Design review of a nanobody against a DUF6970 domain-containing protein

A glutamate on a strand, its acidic side chain set among leucines and isoleucines, was the most distinctive residue of this site. The target was a DUF6970 domain-containing protein from Flavobacteriaceae, possibly a single domain of it. All structures and binding outcomes here were predictions, with no experimental measurements behind them.

Target sequence: MKTFLMFFSVIFLTSCPANTAFIESDCNVEVPIEDLAWLKEIKTSFEQSTSVSKKKIIQYDYKNETVFLINSCDDCSDNLVTVYNCDKEVICEFGGIAGLNTCSDFEKEAINEKILWEN

Starting nanobody: AVQLQASGGGFVQPGGSLRLSCAASGFTVSSRSMGWFRQAPGKEREFVSYIIAGSDNTYYEDSVKGRFTISRDNSKNTVYLQMNSLRAEDTATYYCAANTDDVTSPINTFYWGQGTQVTVSS

Modelled complex:
């Protein structure tokens, strides 16, 4: 385990407010879709896409961490959906024509849905 | 270019074992989520087993849990499917797949290898 580029941080030696927690809540940033560089890059790519596909970026809490669901074609039968944690590590993969599902409990256990971006 | 070469299929009696191999080129097998899928004649291709990039977490379709094991050998750049206690219903063409990881394209999907036939019959 070594999350501490985010965890870590010189943070406690700067004059941080009392409510600064470790990275688990909203990845310890104010606006994840703008403040996480990798996630902003995905949003920018979706905004610049010429495809008419229905795209979504959705935040959830899942198994005590913040996760992000990336769906590049919500209306496609063979599209794979990927769920990442704050460090862009893959947590779940779903879909495709063959019905992959690596997180059978996601629909039941993912909570606090926030749609961060959709077209 | 990404290429996946599946091998190791064959004829086996019920209760027997086979090991499928998927040799990859154009990427390192640890860098992409990869899996095995199968298709019997007249049926849709279905998920069998999957291994997640980086973490080595593994997943199995319910009917193969406890009998099949997916694994990675980074030194040979190869993913395996060990199939034990084979049954007639495991008869299918087996395909190796790698996630394209192109989450921003209009469709994120798999690269597919050529299939290898597994036939389980007495």
């Amino acid at each position: 385990m070594k999350t501490f580029l985010m965890f870590f941080s010189v943070i406690f030696l700067t004059s941080c407010p009392a409510n600064t927690a470790f990275i688990e809540s909203d990845c310890n940033v104010e606006v994840p879709i703008e403040d996480l560089a990798w996630l902003k890059e995905i949003k920018t790519s979706f905004e610049q896409s010429t495809s008419v596909s229905k795209k979504k970026i959705i935040q959830y809490d899942y198994k005590n961490e913040t996760v992000f669901l990336i769906n590049s074609c919500d209306d496609c039968s063979d599209n794979l959906v990927t769920v990442y944690n704050c460090d862009k590590e893959v947590i779940c993969e779903f879909g495709g024509i063959a019905g992959l599902n690596t997180c059978s409990d996601f629909e039941k256990e993912a909570i606090n849905e926030k749609i961060l971006w959709e077209n | 270019a990404v290429q996946l070469q599946a091998s190791g299929g064959g004829f086996v009696q019920p209760g027997g074992s086979l090991r499928l191999s998927c040799a990859a080129s154009g990427f390192t097998v640890s860098s992409r989520s990869m899996g095995w899928f199968r298709q019997a004649p007249g049926k849709e291709r279905e998920f069998v087993s999957y291994i997640i990039a980086g973490s080595d977490n593994t997943y199995y379709e319910d009917s193969v849990k406890g009998r099949f094991t997916i694994s990675r050998d980074n030194s040979k750049n190869t993913v395996y499917l060990q199939m034990n206690s084979l049954r007639a219903e495991d008869t299918a063409t087996y395909y190796c797949a790698a996630n394209t990881d192109d989450v921003t394209s209009p469709i994120n999907t798999f690269y597919w290898g050529q299939g290898t036939q597994v036939t389980v019959s007495s």

Numbering ran sequentially along each chain, not by an antibody scheme. At the start, the glutamate, target E93, made hydrogen bonds with binder S33, Y50 and N99, from the loops CDR1, CDR2 and CDR3 respectively. CDR3 also reached a target helix bearing I42, S45 and F46, and a strand bearing L80. Binder framework residues F37 and F47 rested against a target loop at A98 and L100.

Round 1. The Y59H substitution in CDR2 did essentially nothing to predicted binding, relative to the starting design. Tyrosine had rested against T102 in a target loop. Histidine kept that contact and added a hydrogen bond to the T102 backbone, but the bond brought no evident benefit, and the starting design was retained.

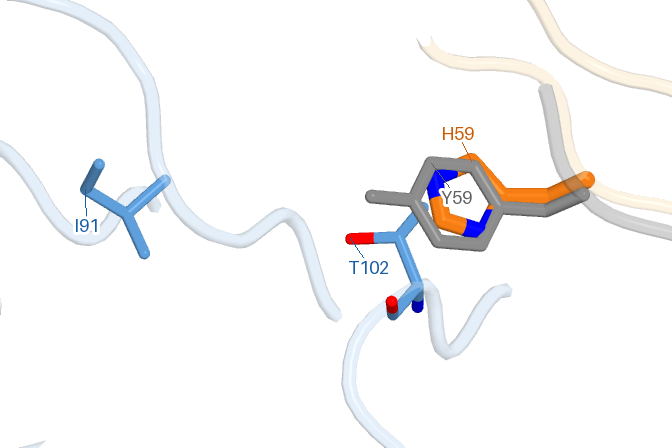
Y59H beside target I91 and T102, with the old side chain in gray, the new one in orange and target residues in blue. Here and below, any dashes link polar atoms that lie close in one sampled model; only those that persist from model to model count as bonds in the text.

Round 2. For the variant with I52N and Y59G in CDR2 and T104M in CDR3, predicted binding strength shrank sharply. Binder I52 had contacted target V90, Y59 had contacted target T102, and T104 had nestled against the target helix. The variant could not be placed reliably. Lost nonpolar contact or crowding at the helix could have been responsible, but the effects were not separable.

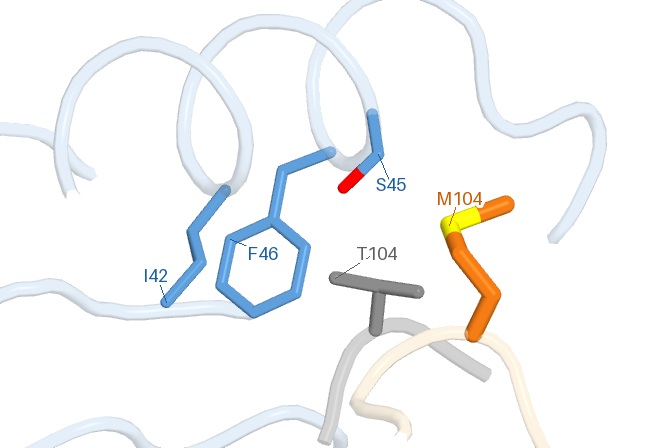
T104M beside target I42, S45 and F46.

Round 3. Binding was modelled for Y59H with the CDR3 substitutions N108Q and F110Y, which together hurt it badly. Binder N108 had made backbone hydrogen bonds with target N79 and L80, and F110 had leaned on that leucine. No dependable complex emerged. Since Y59H alone was tolerated, suspicion fell on the longer amide at 108, the added hydroxyl at 110, or both.

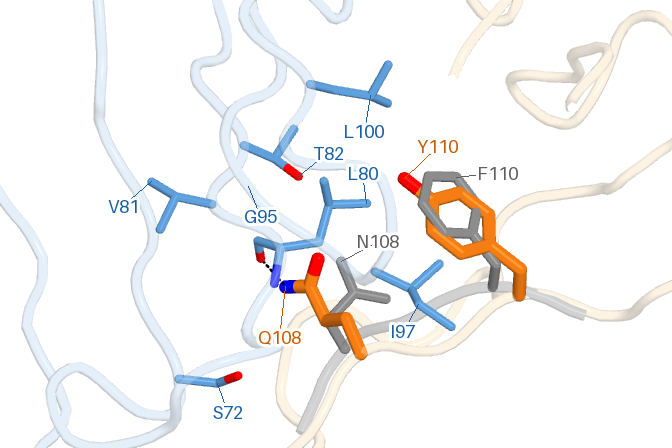
N108Q and F110Y beside target S72, L80, T82, I97 and L100.

Round 4. The CDR2 mutant Y50R had greatly diminished predicted binding. The tyrosine had hydrogen-bonded to target E93 while lying against target E93, L100 and T102. Arginine might seem a natural partner for glutamate, yet the variant had no convincing binding mode. A flexible, charged chain apparently could not replace a ring that both covered the surface and positioned a hydroxyl.

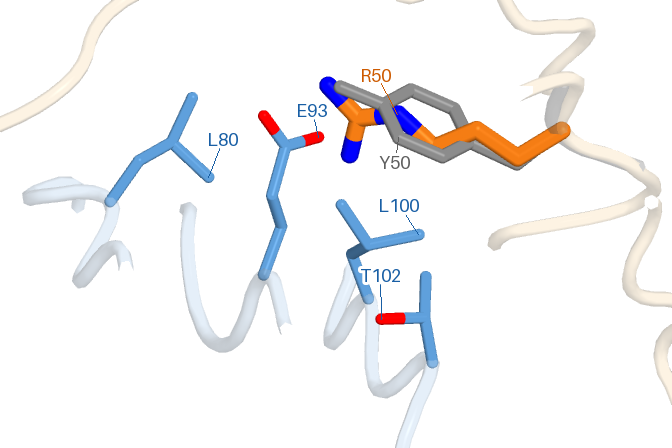
Y50R, overlaid on the earlier design's pose, with target L80, E93, L100 and T102.

Round 5. What T104G, S105D and N108F in CDR3 did to predicted binding was reduce it. Glycine only grazed target S45, where threonine had met I42, S45 and F46. The backbone hydrogen bonds from position 105 to target S72 and from 108 to target N79 and L80 vanished, and neither new residue found a steady partner. Binder V103, P106 and I107 also lost contacts, suggesting a wider loosening of the loop.

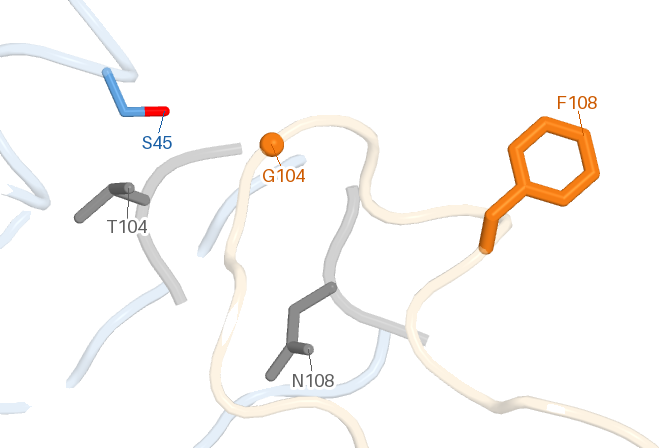
N108F and T104G with target S45, the old binder overlaid on the new pose.

Round 6. For the variant with I52L and Y59H in CDR2 and N99R in CDR3, predicted binding strength grew. Asparagine had only hydrogen-bonded to target E93, whereas arginine formed a salt bridge with it, hydrogen-bonded to target T82 and lay against target L80. Binder L52 merely brushed target V90, I91 and T102, while H59 stayed against T102. Elsewhere, binder T109 gained contact with target L80, and V103, P106 and I107 lost some packing. Arginine's reach and charge offered a plausible explanation, though it was never tested alone. This became the best design so far.

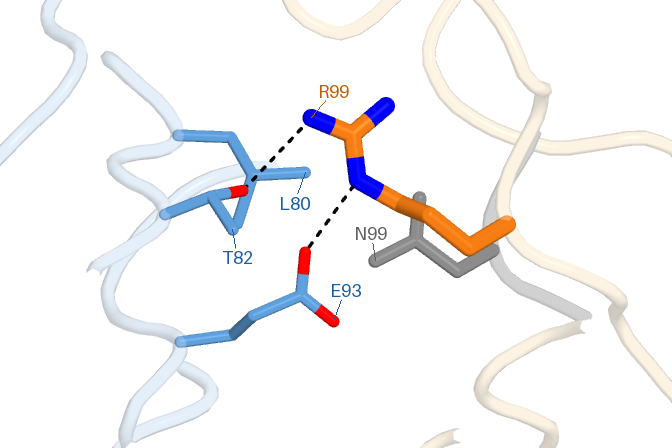
N99R beside target L80, T82 and E93.

Round 7. Binding was computed for Y50R, V103L and T104W, which left it far weaker than in the best design so far. Binder V103 had sat against target T82 and Y84, and T104 against the helix. Larger residues might have crowded these surfaces, but there was no trustworthy pose to inspect, and Y50R had already been damaging by itself.

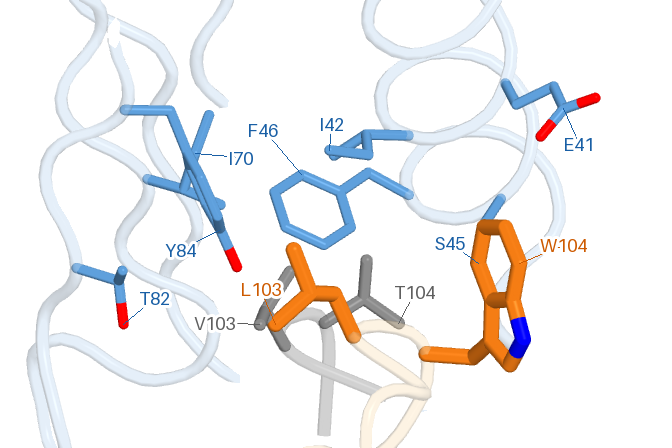
T104W and V103L beside target I42, S45, F46, I70, T82 and Y84.

Round 8. The CDR3 mutant T109D showed diminished predicted binding. Threonine had rested on target L80, which aspartate scarcely reached, and firmer contact between binder L52 and target V90 did not compensate. A carboxylate was probably a poor neighbor for the nonpolar L80 side chain.

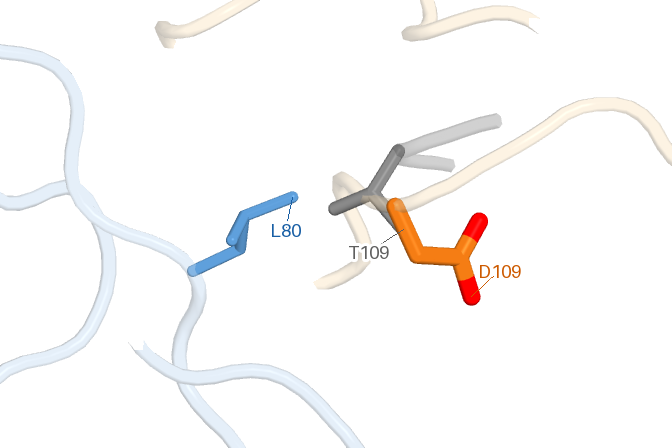
T109D beside target L80.

Round 9. The effect of S33T in CDR1 with T104E and F110Q in CDR3 was to reduce predicted binding severely. Binder S33 had hydrogen-bonded to target E93, T104 had met the helix, and F110 had covered target L80. The variant's placement was uncertain. Putting charged or polar groups against nonpolar surfaces was a likely cost, although the added methyl at 33 could also have mattered.

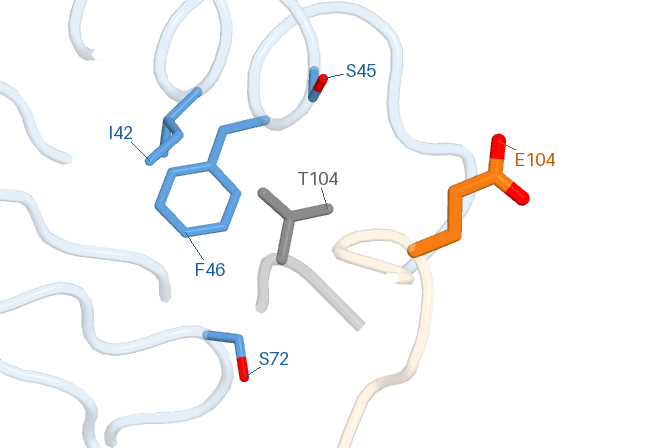
T104E, overlaid on the earlier design's pose, with target I42, S45, F46 and S72.

Round 10. For S105D alone, the expected strength of binding grew. Serine had made a backbone hydrogen bond with S72 in a target loop, while aspartate hardly touched that residue, so the contacts did not explain the gain. S105D was carried forward. Its presence in the weaker round 5 variant showed how a combination could conceal a potentially useful substitution.

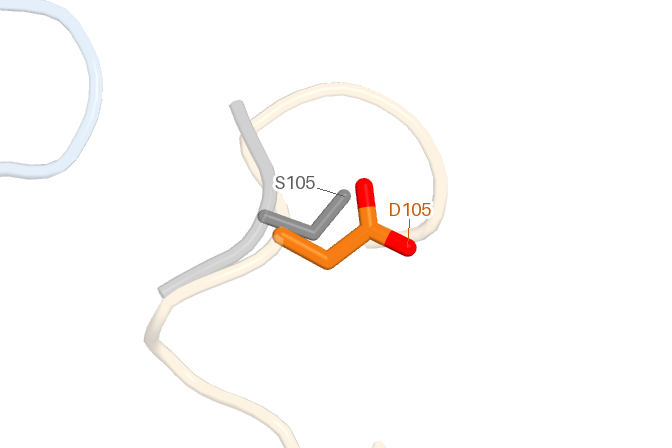
S105D, with no target residue close enough to be drawn.

Round 11. Binding was evaluated for T100N in CDR3, which neither helped nor hurt in the prediction. Neither side chain had a lasting contact with the target. Binder V103 regained contact with target I70, but the best design so far stayed unchanged.

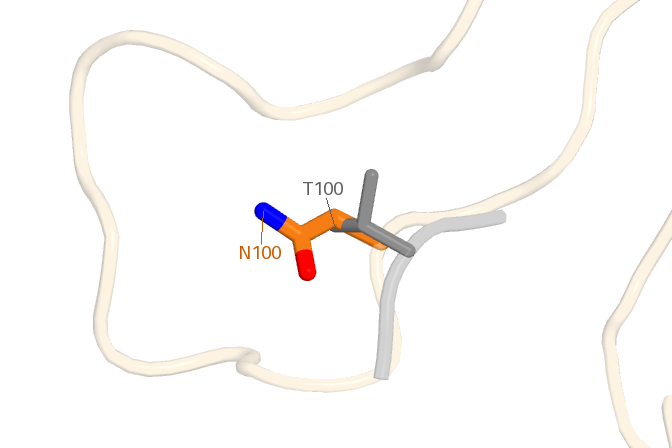
T100N, with no target residue near enough to be shown.

Round 12. In the mutant combining Y50R, A53I and R99Y, modelled binding was greatly diminished. Binder A53, in CDR2, had only skimmed target V90, but Y50 and R99 had both engaged target E93. Exchanging their side chains gave no reliable complex, which suggested that ring and charge were not interchangeable, although Y50R alone might have accounted for the loss.

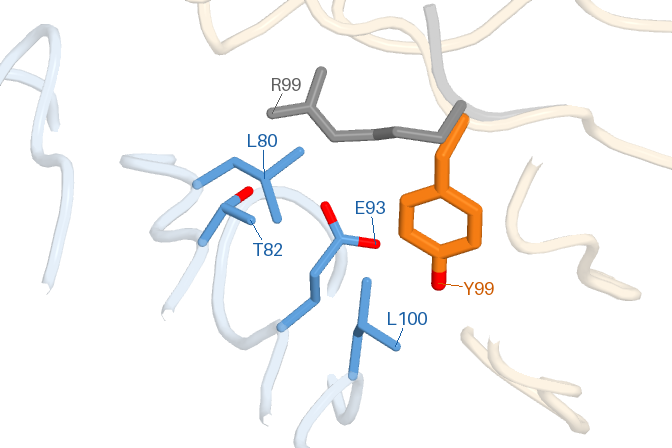
R99Y, overlaid on the earlier design's pose, with target L80, T82, E93 and L100.

Round 13. What H59T, T100N and T109N did to predicted binding was improve it. Binder T59 stayed against target T102 without the backbone hydrogen bond that histidine had made, and N100 still had no steady partner. Binder N109 kept the contact with target L80 and added a hydrogen bond to the backbone of target D78. A neutral amide may have suited this spot better than the aspartate of round 8, but its share of the gain was not isolated. All three substitutions were carried forward.

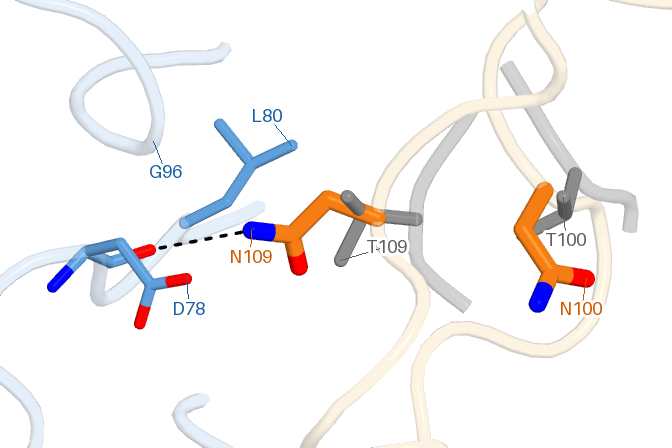
T109N and T100N with target D78, L80 and G96.

Round 14. For the N109Y variant, predicted binding strength persisted at about the same level. Tyrosine gave up the hydrogen bond to target D78 and spread across target N79, L80 and G96, while binder L52 lost contact with target T102. Broader packing seemed to offset the losses, and N109 was retained.

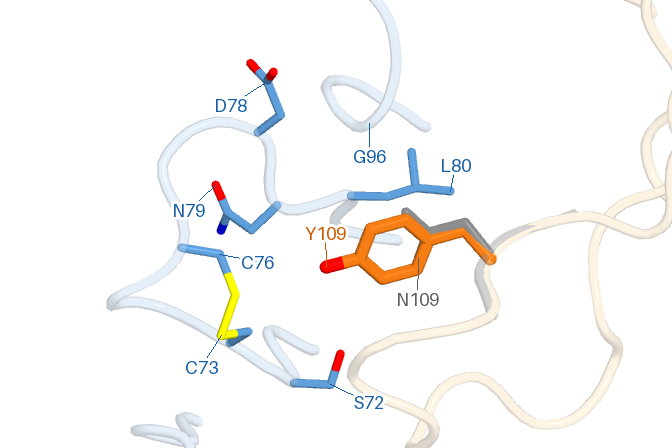
N109Y beside target D78, N79, L80 and G96.

Round 15. Binding was modelled for Y50M, L52T and T59Q, all in CDR2, which hurt it severely. Binder L52 had contacted target V90 and T102, and T59 had also met T102. The variant found no well-defined position on the target. Methionine lacked the hydroxyl that Y50 had offered target E93, a plausible cause, though the other substitutions could have contributed.

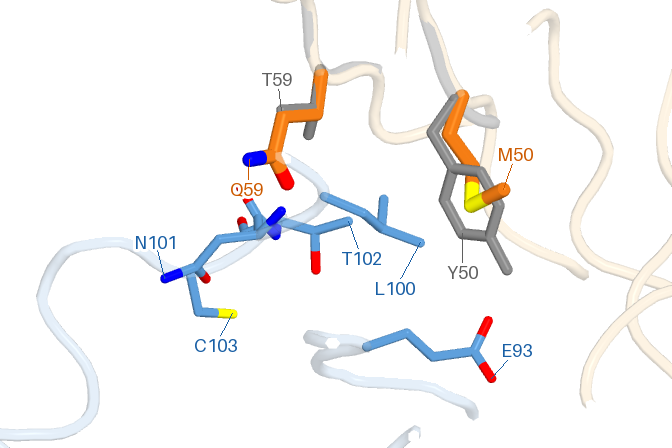
T59Q and Y50M, overlaid on the earlier design's pose, with target E93, L100, N101, T102 and C103.

Round 16. The mutant with Y50V, T104Y and N109G had sharply diminished predicted binding. It removed the ring and hydroxyl beside target E93, added bulk where threonine had met the helix, and dropped the side chain beside target D78 and L80. With no credible pose, the damage could not be divided among them.

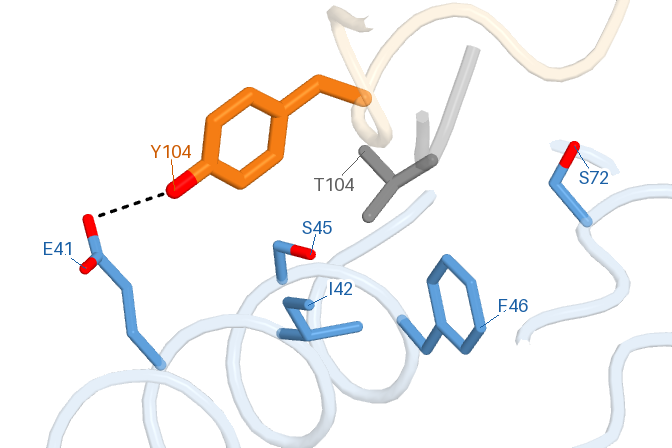
T104Y beside target E41, I42, S45, F46 and S72.

The best design overall came from round 13 and carried I52L, Y59T, N99R, T100N, S105D and T109N. It was predicted to bind far better than the start, and its interface was modelled with confidence.

Final nanobody: AVQLQASGGGFVQPGGSLRLSCAASGFTVSSRSMGWFRQAPGKEREFVSYILAGSDNTTYEDSVKGRFTISRDNSKNTVYLQMNSLRAEDTATYYCAARNDDVTDPINNFYWGQGTQVTVSS

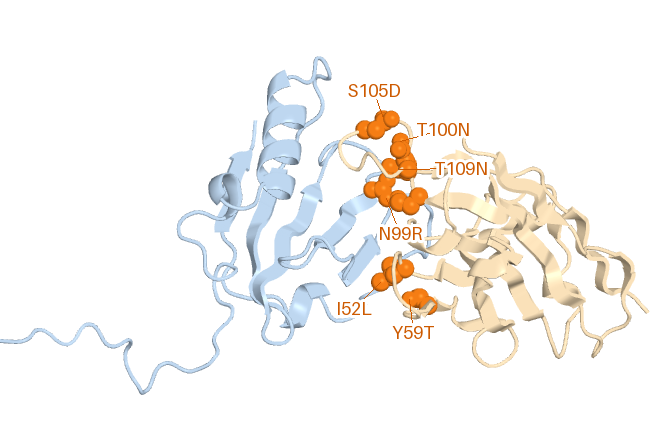
The whole final complex, with the target in pale blue, the binder in pale orange and side chains that differ from the start as orange spheres.

The predictions favored a binder that surrounded target E93 with a serine at 33, a tyrosine at 50 and an arginine at 99, the last also reaching target L80 and T82. They favored keeping a compact threonine at 104 against the helix, valine at 103 against target Y84 and phenylalanine at 110 against target L80 and L100, although these positions were changed only in combinations. At 109, neutral asparagine or tyrosine served about equally, and at 105 aspartate was preferred for reasons the contacts left unclear. Position 59 accepted tyrosine, histidine or threonine against target T102, and the better designs kept an aliphatic residue at 52. Framework aromatics F37, F47 and W112 met the target loop from I97 to L100 but were never varied.

The clearest things to avoid, by these predictions, were arginine at binder position 50 and aspartate at 109, each harmful alone. Every combination that replaced binder Y50, T104, N108 or F110 also lost predicted binding, which argued for keeping those residues until single substitutions showed otherwise.